Scientist: The target is a glyoxalase-like domain-containing protein: MHRSRIGVVLIDHPDASYDASAAFWAGARGGARRSSEAPGAEPYESLDRLPGEVMLELQRTGAGTPPRVHLDIETDDVEAEVARVTALGATVHERREGYVILADPGGLLFCVVPVQTGDAFAQHATTWE

The starting antibody Fv, numbered sequentially along each chain, is: VH: QVQLQESGPGLVKPSETLSLTCTVSGFSVSKHNWHWVRQAPGKGLEWLGVIFILGLTKYNTPFTSRLTISVDTSKNQFSLKLSSVTAADTAVYYCARGYYTYLDHWGQGTLVTVSS VL: EIVLTQSPDFQSVTPKEKVTITCRASQSVDKELHWYQQKPDQSPKLLIKHASKLVSGIPSRFSGSGSGTDFTLTINSLEAEDAATYYCQQSKSSLRTFGQGTKLEIK

The predicted pose of the binder on its target:
């Protein structure tokens, strides 16, 4: 028995387009970028959360990678959730310390991560047997 | 405990369809992914395909036009159909349970001979 | 398609020797590489999962190592019952593949 939900939506951009995209998406949400987030910038920056306290993140990705959106499934048991999604047809793309990058059956990358949203996880997560 | 058992005809004529069933006991066929693997006499293991819990299938490239894997949840079974067989399809056929991404339980295997 | 190449194809071995079998992948499979043992006239049996994780009930003389493209199965003190064919299998792709096998025989 474990719990999970889609808890993070990530907007991925390589460094060359990251700063322009971060400003754009902050504005698209009606806010301002953390514009004081200076050089040597964090690999991630947060925008205001979506309904259900789902995180919306910008991620700085490697040079030459295409812009994309990916989803993180947050869970209280990473190994149990990986077992669940691989039974559905996912494959493991890469194991990292504390989380796993997977591909759906069509090749779309997503991550299984520990709880990211605090109390919102307990409120919104699905329990699996 | 956990057991997988292949069943079906041991002799199939060329151009006909090879049909095998794997009966699963000890756990539910609806909770895991299920594989077929074969081994021609004196040869290595050849992965044929998999069926996942919502019915998605993936087949090894040479078999995509001939292979069907399906599940019967009411009988706790999954099956293989391989059409248009030739002598090259003579092999021991194994069913196996996929857990995570590895094959942790295997049937005993059944020899299928393709001959006139 | 991810091709797995094992080495050697065949090895005649003496009991109590250390035996090493290798598996090379045509592209990185990270740690999605598993090892199976098939004794004569038996079905395959899982020995090692995720490159290095020993399966419960498998003797501790078996171990696995590697990541990426190069993997090793080691039998630290061979016993006569270890005479078998050994296969690696990758699961990085939904299209699984096996290595061609390494047959160990007792000298």
């Amino acid at each position: 028995m474990h719990r999970s939900r889609i808890g993070v939506v990530l907007i991925d951009h390589p460094d060359a387009s990251y700063d322009a995209s971060a400003a754009f998406w902050a504005g698209a949400r009606g806010g301002a970028r953390r514009s004081s987030e200076a050089p040597g910038a964090e690999p991630y920056e947060s925008l205001d959360r979506l309904p259900g306290e789902v995180m919306l993140e910008l991620q700085r990705t490697g040079a030459g990678t295409p812009p994309r959106v990916h989803l993180d499934i947050e869970t209280d048991d990473v190994e149990a959730e990986v077992a669940r999604v691989t039974a559905l047809g996912a494959t493991v793309h890469e194991r990292r310390e504390g989380y796993v990058i997977l591909a759906d059956p069509g090749g779309l990358l997503f991550c299984v991560v520990p709880v990211q949203t605090g109390d919102a996880f307990a409120q919104h997560a699905t329990t699996w047997e | 405990q956990v057991q997988l058992q292949e069943s079906g005809p041991g002799l199939v004529k060329p151009s006909e369809t090879l049909s095998l069933t794997c009966t699963v006991s000890g756990f539910s066929v609806s909770k895991h992914n299920w594989h077929w693997v074969r081994q021609a006499p004196g040869k290595g293991l050849e992965w044929l395909g998999v069926i996942f819990i919502l019915g998605l299938t993936k087949y090894n490239t040479p078999f995509t036009s001939r292979l069907t894997i399906s599940v019967d949840t009411s009988k706790n079974q999954f099956s293989l159909k391989l059409s248009s067989v030739t002598a090259a399809d003579t092999a021991v056929y194994y069913c196996a349970r996929g857990y995570y991404t590895y094959l942790d339980h295997w049937g005993q295997g059944t020899l299928v001979t393709v001959s006139s | 398609e991810i091709v797995l190449t094992q080495s050697p194809d065949f090895q005649s071995v003496t009991p109590k020797e250390k035996v090493t079998i290798t598996c090379r992948a045509s592209q990185s499979v990270d740690k999605e590489l598993h090892w199976y043992q098939q004794k004569p006239d038996q079905s395959p049996k899982l020995l090692i999962k995720h490159a290095s994780k020993l399966v419960s009930g498998i003797p501790s003389r078996f171990s696995g190592s590697g990541s990426g493209t190069d993997f090793t199965l080691t039998i630290n003190s061979l016993e006569a019952e270890d005479a078998a064919t050994y296969y690696c299998q990758q699961s990085k792709s939904s299209l699984r593949t096996f290595g061609q096998g390494t047959k160990l025989e007792i000298k």

Colleague: The structures and binding effects here are model predictions, so experiments might show something different.

Scientist: What happens with VH Tyr100 to Phe plus VL Glu32 to Met?

Colleague: Predicted affinity falls. In the parent sequence, VH Tyr100 hydrogen-bonds to the backbone of target Glu79, and VL Glu32 forms a salt bridge with target Arg95. Phe lacks the hydroxyl and Met the charge, so either loss could matter, but the mutant cannot be placed reliably on the target.

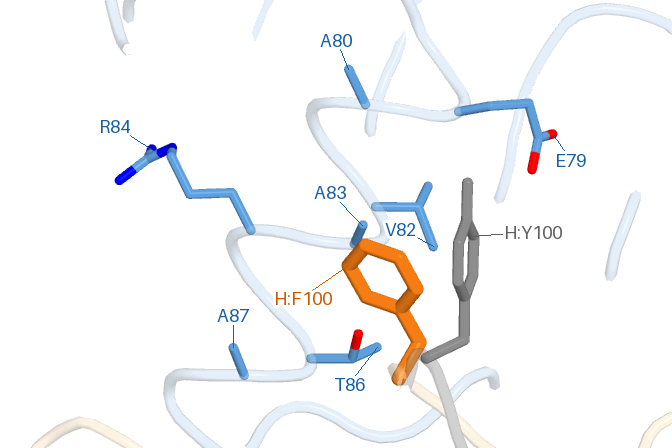
VH Tyr100 to Phe is overlaid on the parent pose, with the old side chain gray, the new one orange and target residues, including Glu79, Val82 and Ala83, blue. Here and below, any dashes link polar atoms that lie close in one sampled model; only those that persist from model to model count as bonds in the text.

Scientist: And VH Lys31 to Glu?

Colleague: Computed binding goes down, so the parent sequence stays. The lysine only grazes target Ala87, and the mutant's binding position is uncertain. The contacts don't explain the cost of this charge reversal.

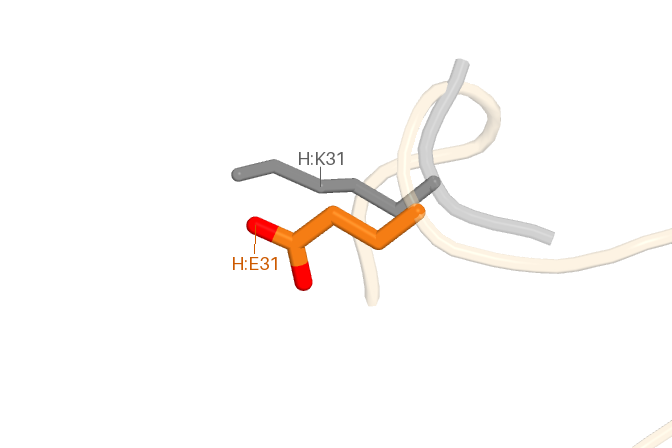
VH Lys31 to Glu is shown with no target residue near enough to draw.

Scientist: How about VH Phe52 to Thr with VL Arg96 to Ser?

Colleague: That pair lowers predicted affinity. VH Phe52 lies against target Ala87, Leu88 and Gly89, where a helix ends, while VL Arg96 hardly reaches target Thr91. Losing the broad aromatic ring seems the likelier cause, though the mutations come together and give no dependable structure.

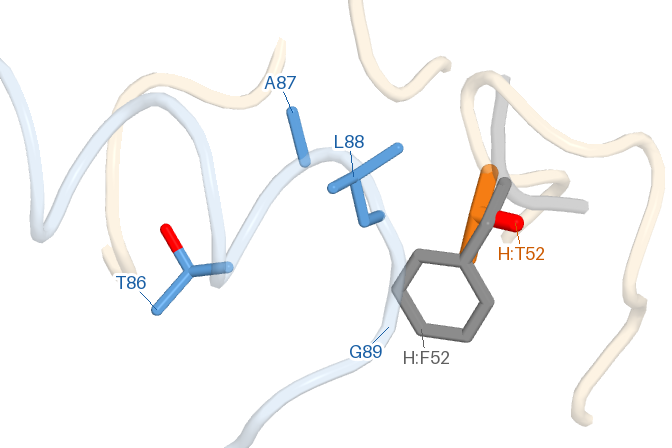
VH Phe52 to Thr appears beside target Thr86, Ala87, Leu88 and Gly89.

Scientist: What about VH Asn33 to Ile and VL Ser93 to Thr?

Colleague: Predicted affinity rises, and this mutant becomes the parent sequence. VH Asn33 only skims target Thr86 and Ala87, whereas Ile packs against the alanine, a suitable partner for a nonpolar side chain. VL residue 93 stays at the fringe of target Thr91. That points toward the VH mutation without isolating it.

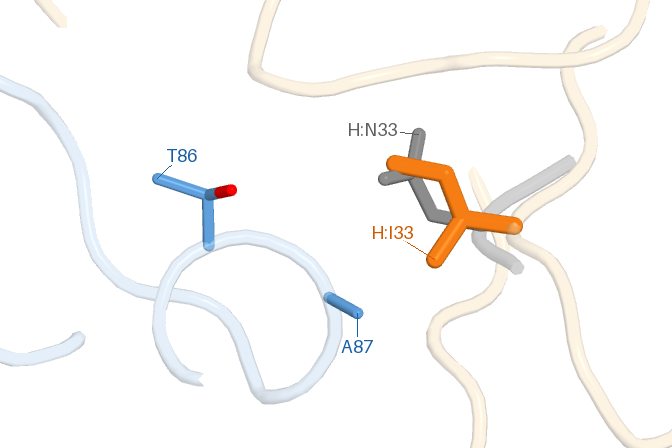
VH Asn33 to Ile is shown with target Thr86 and Ala87.

Scientist: From there, what do VH Ile53 to Trp and VL Glu32 to Tyr do?

Colleague: They send computed binding sharply down. VH Ile53 rests on target Ala87 and Leu88, with a hydrogen bond between its backbone and the alanine's. Trp may crowd that spot, and Tyr cannot keep the salt bridge to target Arg95. No trustworthy arrangement emerges to tell these possibilities apart.

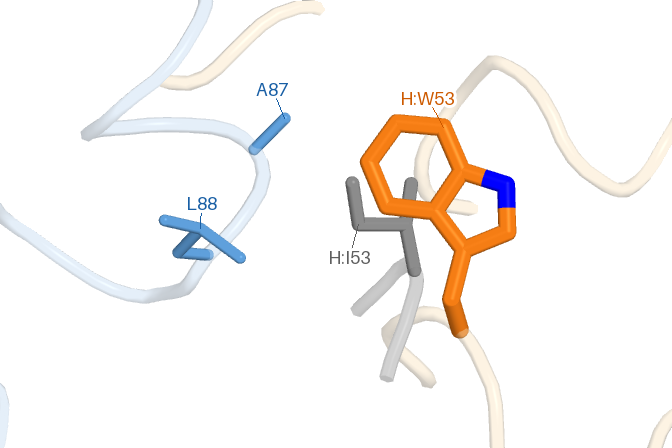
VH Ile53 to Trp is overlaid on the parent pose near target Ala87 and Leu88.

Scientist: And VL Lys92 to Thr together with VL Ser94 to Leu?

Colleague: Computed binding goes up, and both are carried forward. VL Lys92 touches target His93 and hydrogen-bonds to its backbone, while Thr instead bonds through its own backbone to target Thr91. VL Ser94 scarcely meets that threonine, but Leu packs against target Gly89, Thr91 and Pro105. The added nonpolar packing, the shifted hydrogen bond or both could account for the gain.

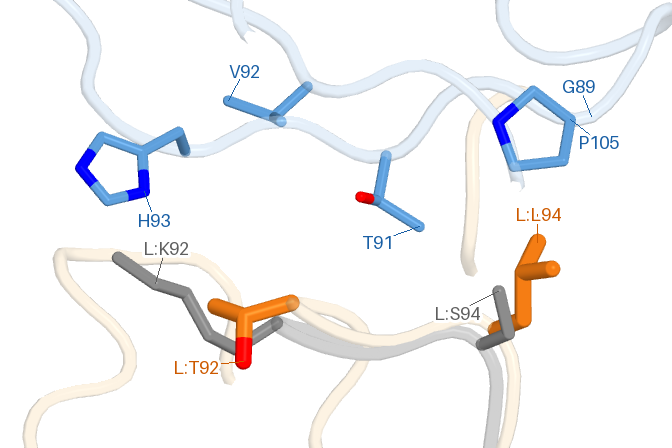
VL Lys92 to Thr and Ser94 to Leu appear with target Gly89, Thr91, Val92, His93 and Pro105.

Scientist: What comes of VH Ile33 to Leu with VL Asp30 to Lys?

Colleague: A large fall in predicted affinity. VL Asp30 lies against target Glu94 and hydrogen-bonds to the backbone of target Arg95. Lys cannot accept such a bond and might repel the arginine, while Leu may fit target Ala87 differently from Ile. Both ideas are tentative, since the mutant has no clear placement.

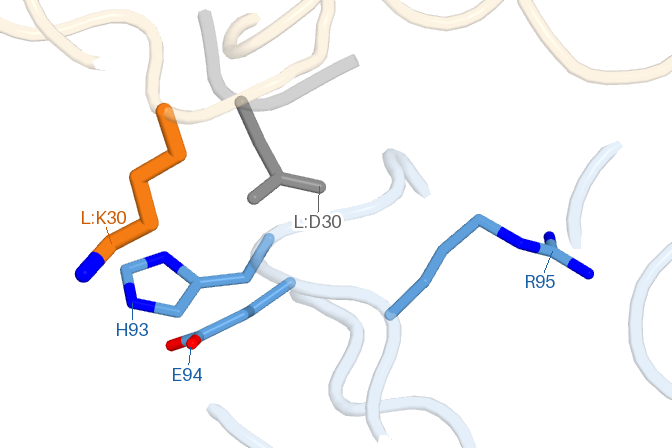
VL Asp30 to Lys is shown near target His93, Glu94 and Arg95.

Scientist: What about VH Ile33 to Pro?

Colleague: Predicted affinity rises greatly, and Pro joins the parent sequence. Both residues pack against target Ala87, so the contacts don't explain the gain. Proline's compact ring may fit more snugly, or its restricted backbone may hold the loop in a useful shape.

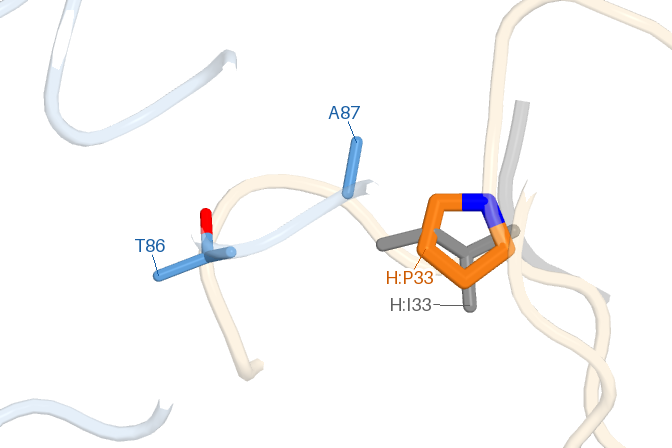
VH Ile33 to Pro appears beside target Thr86 and Ala87.

Scientist: How do VH Ile53 to Tyr and VL Asp30 to Leu fare?

Colleague: Computed binding drops steeply. VH Tyr53 keeps the isoleucine's backbone bond and packing partners. VL Leu30 removes a like-charge pairing with target Glu94 and touches target His93, but gives up the bond to the backbone of target Arg95. VL Leu94 also loses contact with target Thr91. Those losses may outweigh the charge relief, though Tyr could contribute too.

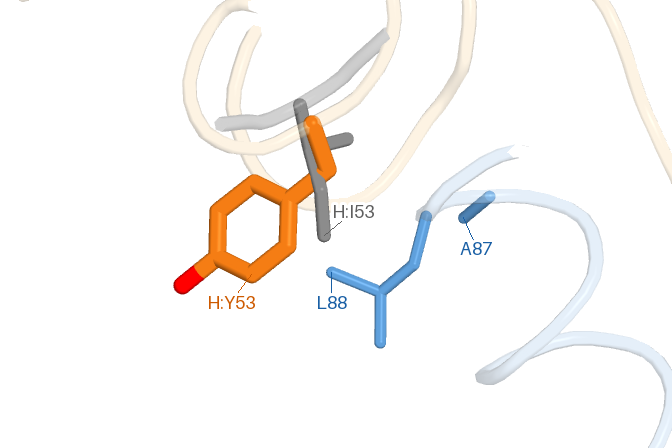
VH Ile53 to Tyr is shown with target Ala87 and Leu88.

Scientist: And VH Tyr100 to Trp plus VL Thr93 to Met?

Colleague: Predicted affinity falls a long way. In this parent sequence, VH Tyr100 hydrogen-bonds to both the backbone and side chain of target Glu79. Trp keeps only the backbone bond, while extending its packing to target Val92 and Arg95. VH Thr101 loses contact with target Thr86, and VL residue 93 remains peripheral. The wider ring may disturb more than it adds, but Met cannot be ruled out.

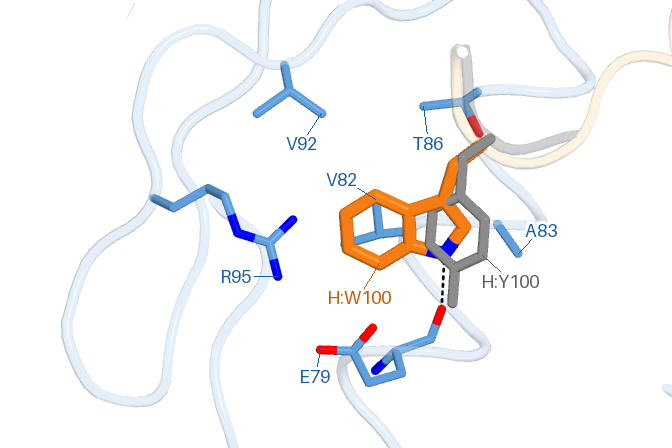
VH Tyr100 to Trp appears among target Glu79, Val82, Ala83, Thr86, Val92 and Arg95.

Scientist: What does VL Glu32 to Tyr do by itself?

Colleague: Computed binding goes far down. Glu packs against target Val92 and pairs with target Arg95, whereas the mutant yields no convincing complex. This mutation alone is enough to do harm, probably through lost charge, added bulk or both. Lost charge would also fit the earlier mutant with Met here.

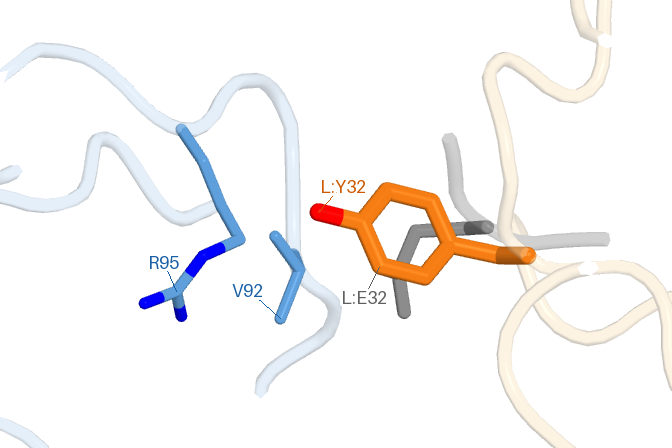
VL Glu32 to Tyr is shown beside target Val92 and Arg95.

Scientist: How about VL Asp30 to Ser and VL Leu94 to Gly?

Colleague: Together they cut predicted affinity heavily. Ser loses the bond to the backbone of target Arg95 and only brushes that strand. Gly has no side chain to cover target Gly89, Thr91 and Pro105, and VL Thr92 loses its bond to target Thr91 as well. Either shortening could be responsible.

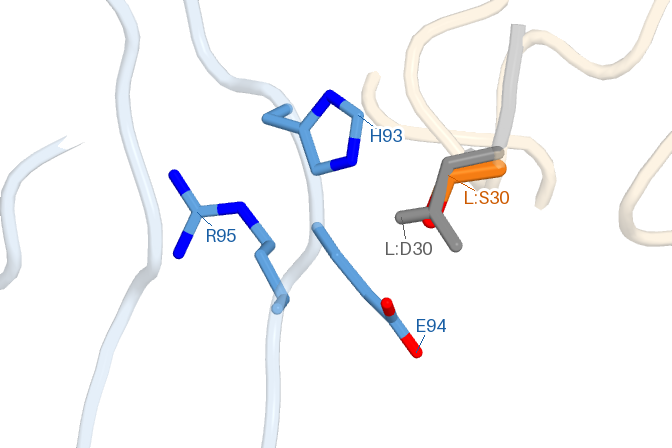
VL Asp30 to Ser appears with target His93, Glu94 and Arg95.

Scientist: And VH Pro33 to His with VH Tyr100 to Asn?

Colleague: Computed binding goes down substantially. His still touches target Ala87. Asn makes hydrogen bonds to target Thr86 and Arg95, but loses the tyrosine's contacts with target Glu79, Val82 and Ala83, and VH Thr101 comes away from target Thr86. The new bonds apparently cannot make up for losing the tyrosine, the proline or both.

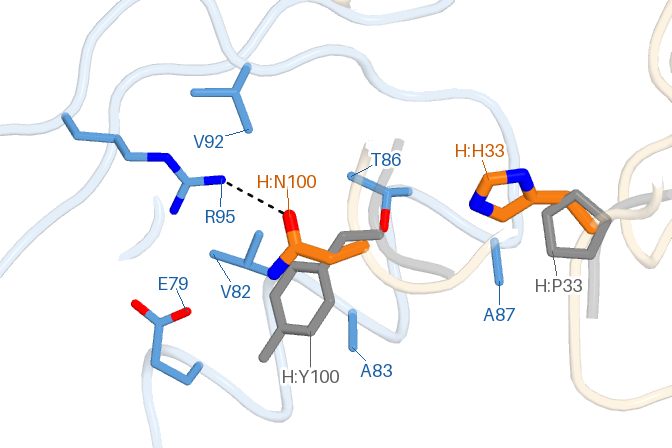
VH Pro33 to His and Tyr100 to Asn are shown with target residues including Glu79, Thr86, Ala87 and Arg95.

Scientist: What happens with VH Pro33 to Tyr and VH Phe52 to Asn?

Colleague: Predicted affinity falls sharply, so neither is kept. Both parent residues pack against target Ala87, and Phe also covers target Leu88 and Gly89. Tyr may be too bulky and Asn too small and polar for that patch, though the mutant's contacts remain unresolved.

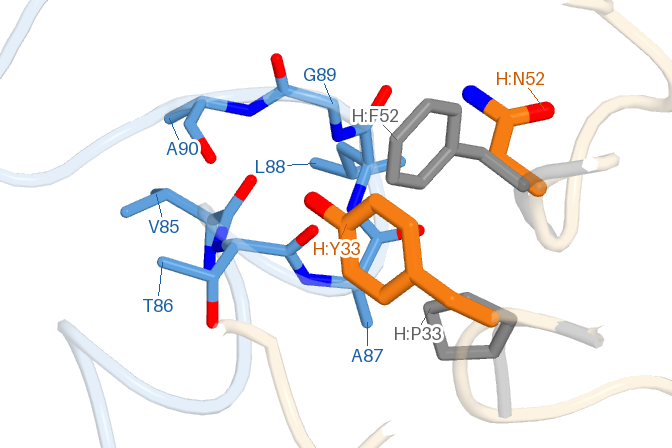
VH Pro33 to Tyr and Phe52 to Asn are overlaid on the parent pose near target Val85 through Ala90.

Scientist: Which sequence ranks highest overall?

Colleague: The one carrying VH Pro33 with VL Thr92, Thr93 and Leu94: VH: QVQLQESGPGLVKPSETLSLTCTVSGFSVSKHPWHWVRQAPGKGLEWLGVIFILGLTKYNTPFTSRLTISVDTSKNQFSLKLSSVTAADTAVYYCARGYYTYLDHWGQGTLVTVSS VL: EIVLTQSPDFQSVTPKEKVTITCRASQSVDKELHWYQQKPDQSPKLLIKHASKLVSGIPSRFSGSGSGTDFTLTINSLEAEDAATYYCQQSTTLLRTFGQGTKLEIK

Its predicted affinity is far above that of the start, and its interface is modelled with moderate confidence.

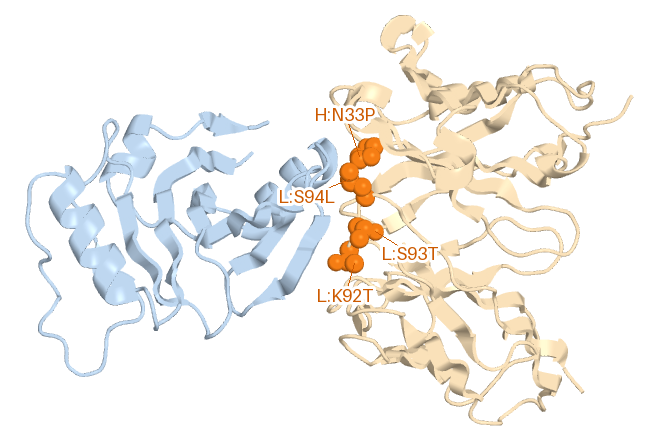
The whole final complex shows the target in pale blue, the binder in pale orange and the side chains that differ from the start as orange spheres.

Scientist: So what does this target want from a binder?

Colleague: The predictions favor nonpolar cover around target Ala87 and Leu88, supplied by VH Pro33, Phe52, Ile53 and Leu54, with the proline the only gain traced to a single mutation. Along the same helix, they favor VH Tyr100, which combines aromatic packing with hydrogen bonds to target Glu79, and VH Thr101 against target Thr86.

At the neighboring loop and strand, they favor hydrogen bonding from VL Thr92, a hydrophobic VL Leu94 reaching target Pro105, and two acids at target Arg95: VL Asp30 for its backbone and VL Glu32 for its charge.

The clearest mutation to avoid is VL Glu32 to Tyr. The predictions also disfavor aromatics at VH 53, small polar residues at VH 52, and replacing VH Tyr100 or VL Asp30, though those cautions rest on paired mutations.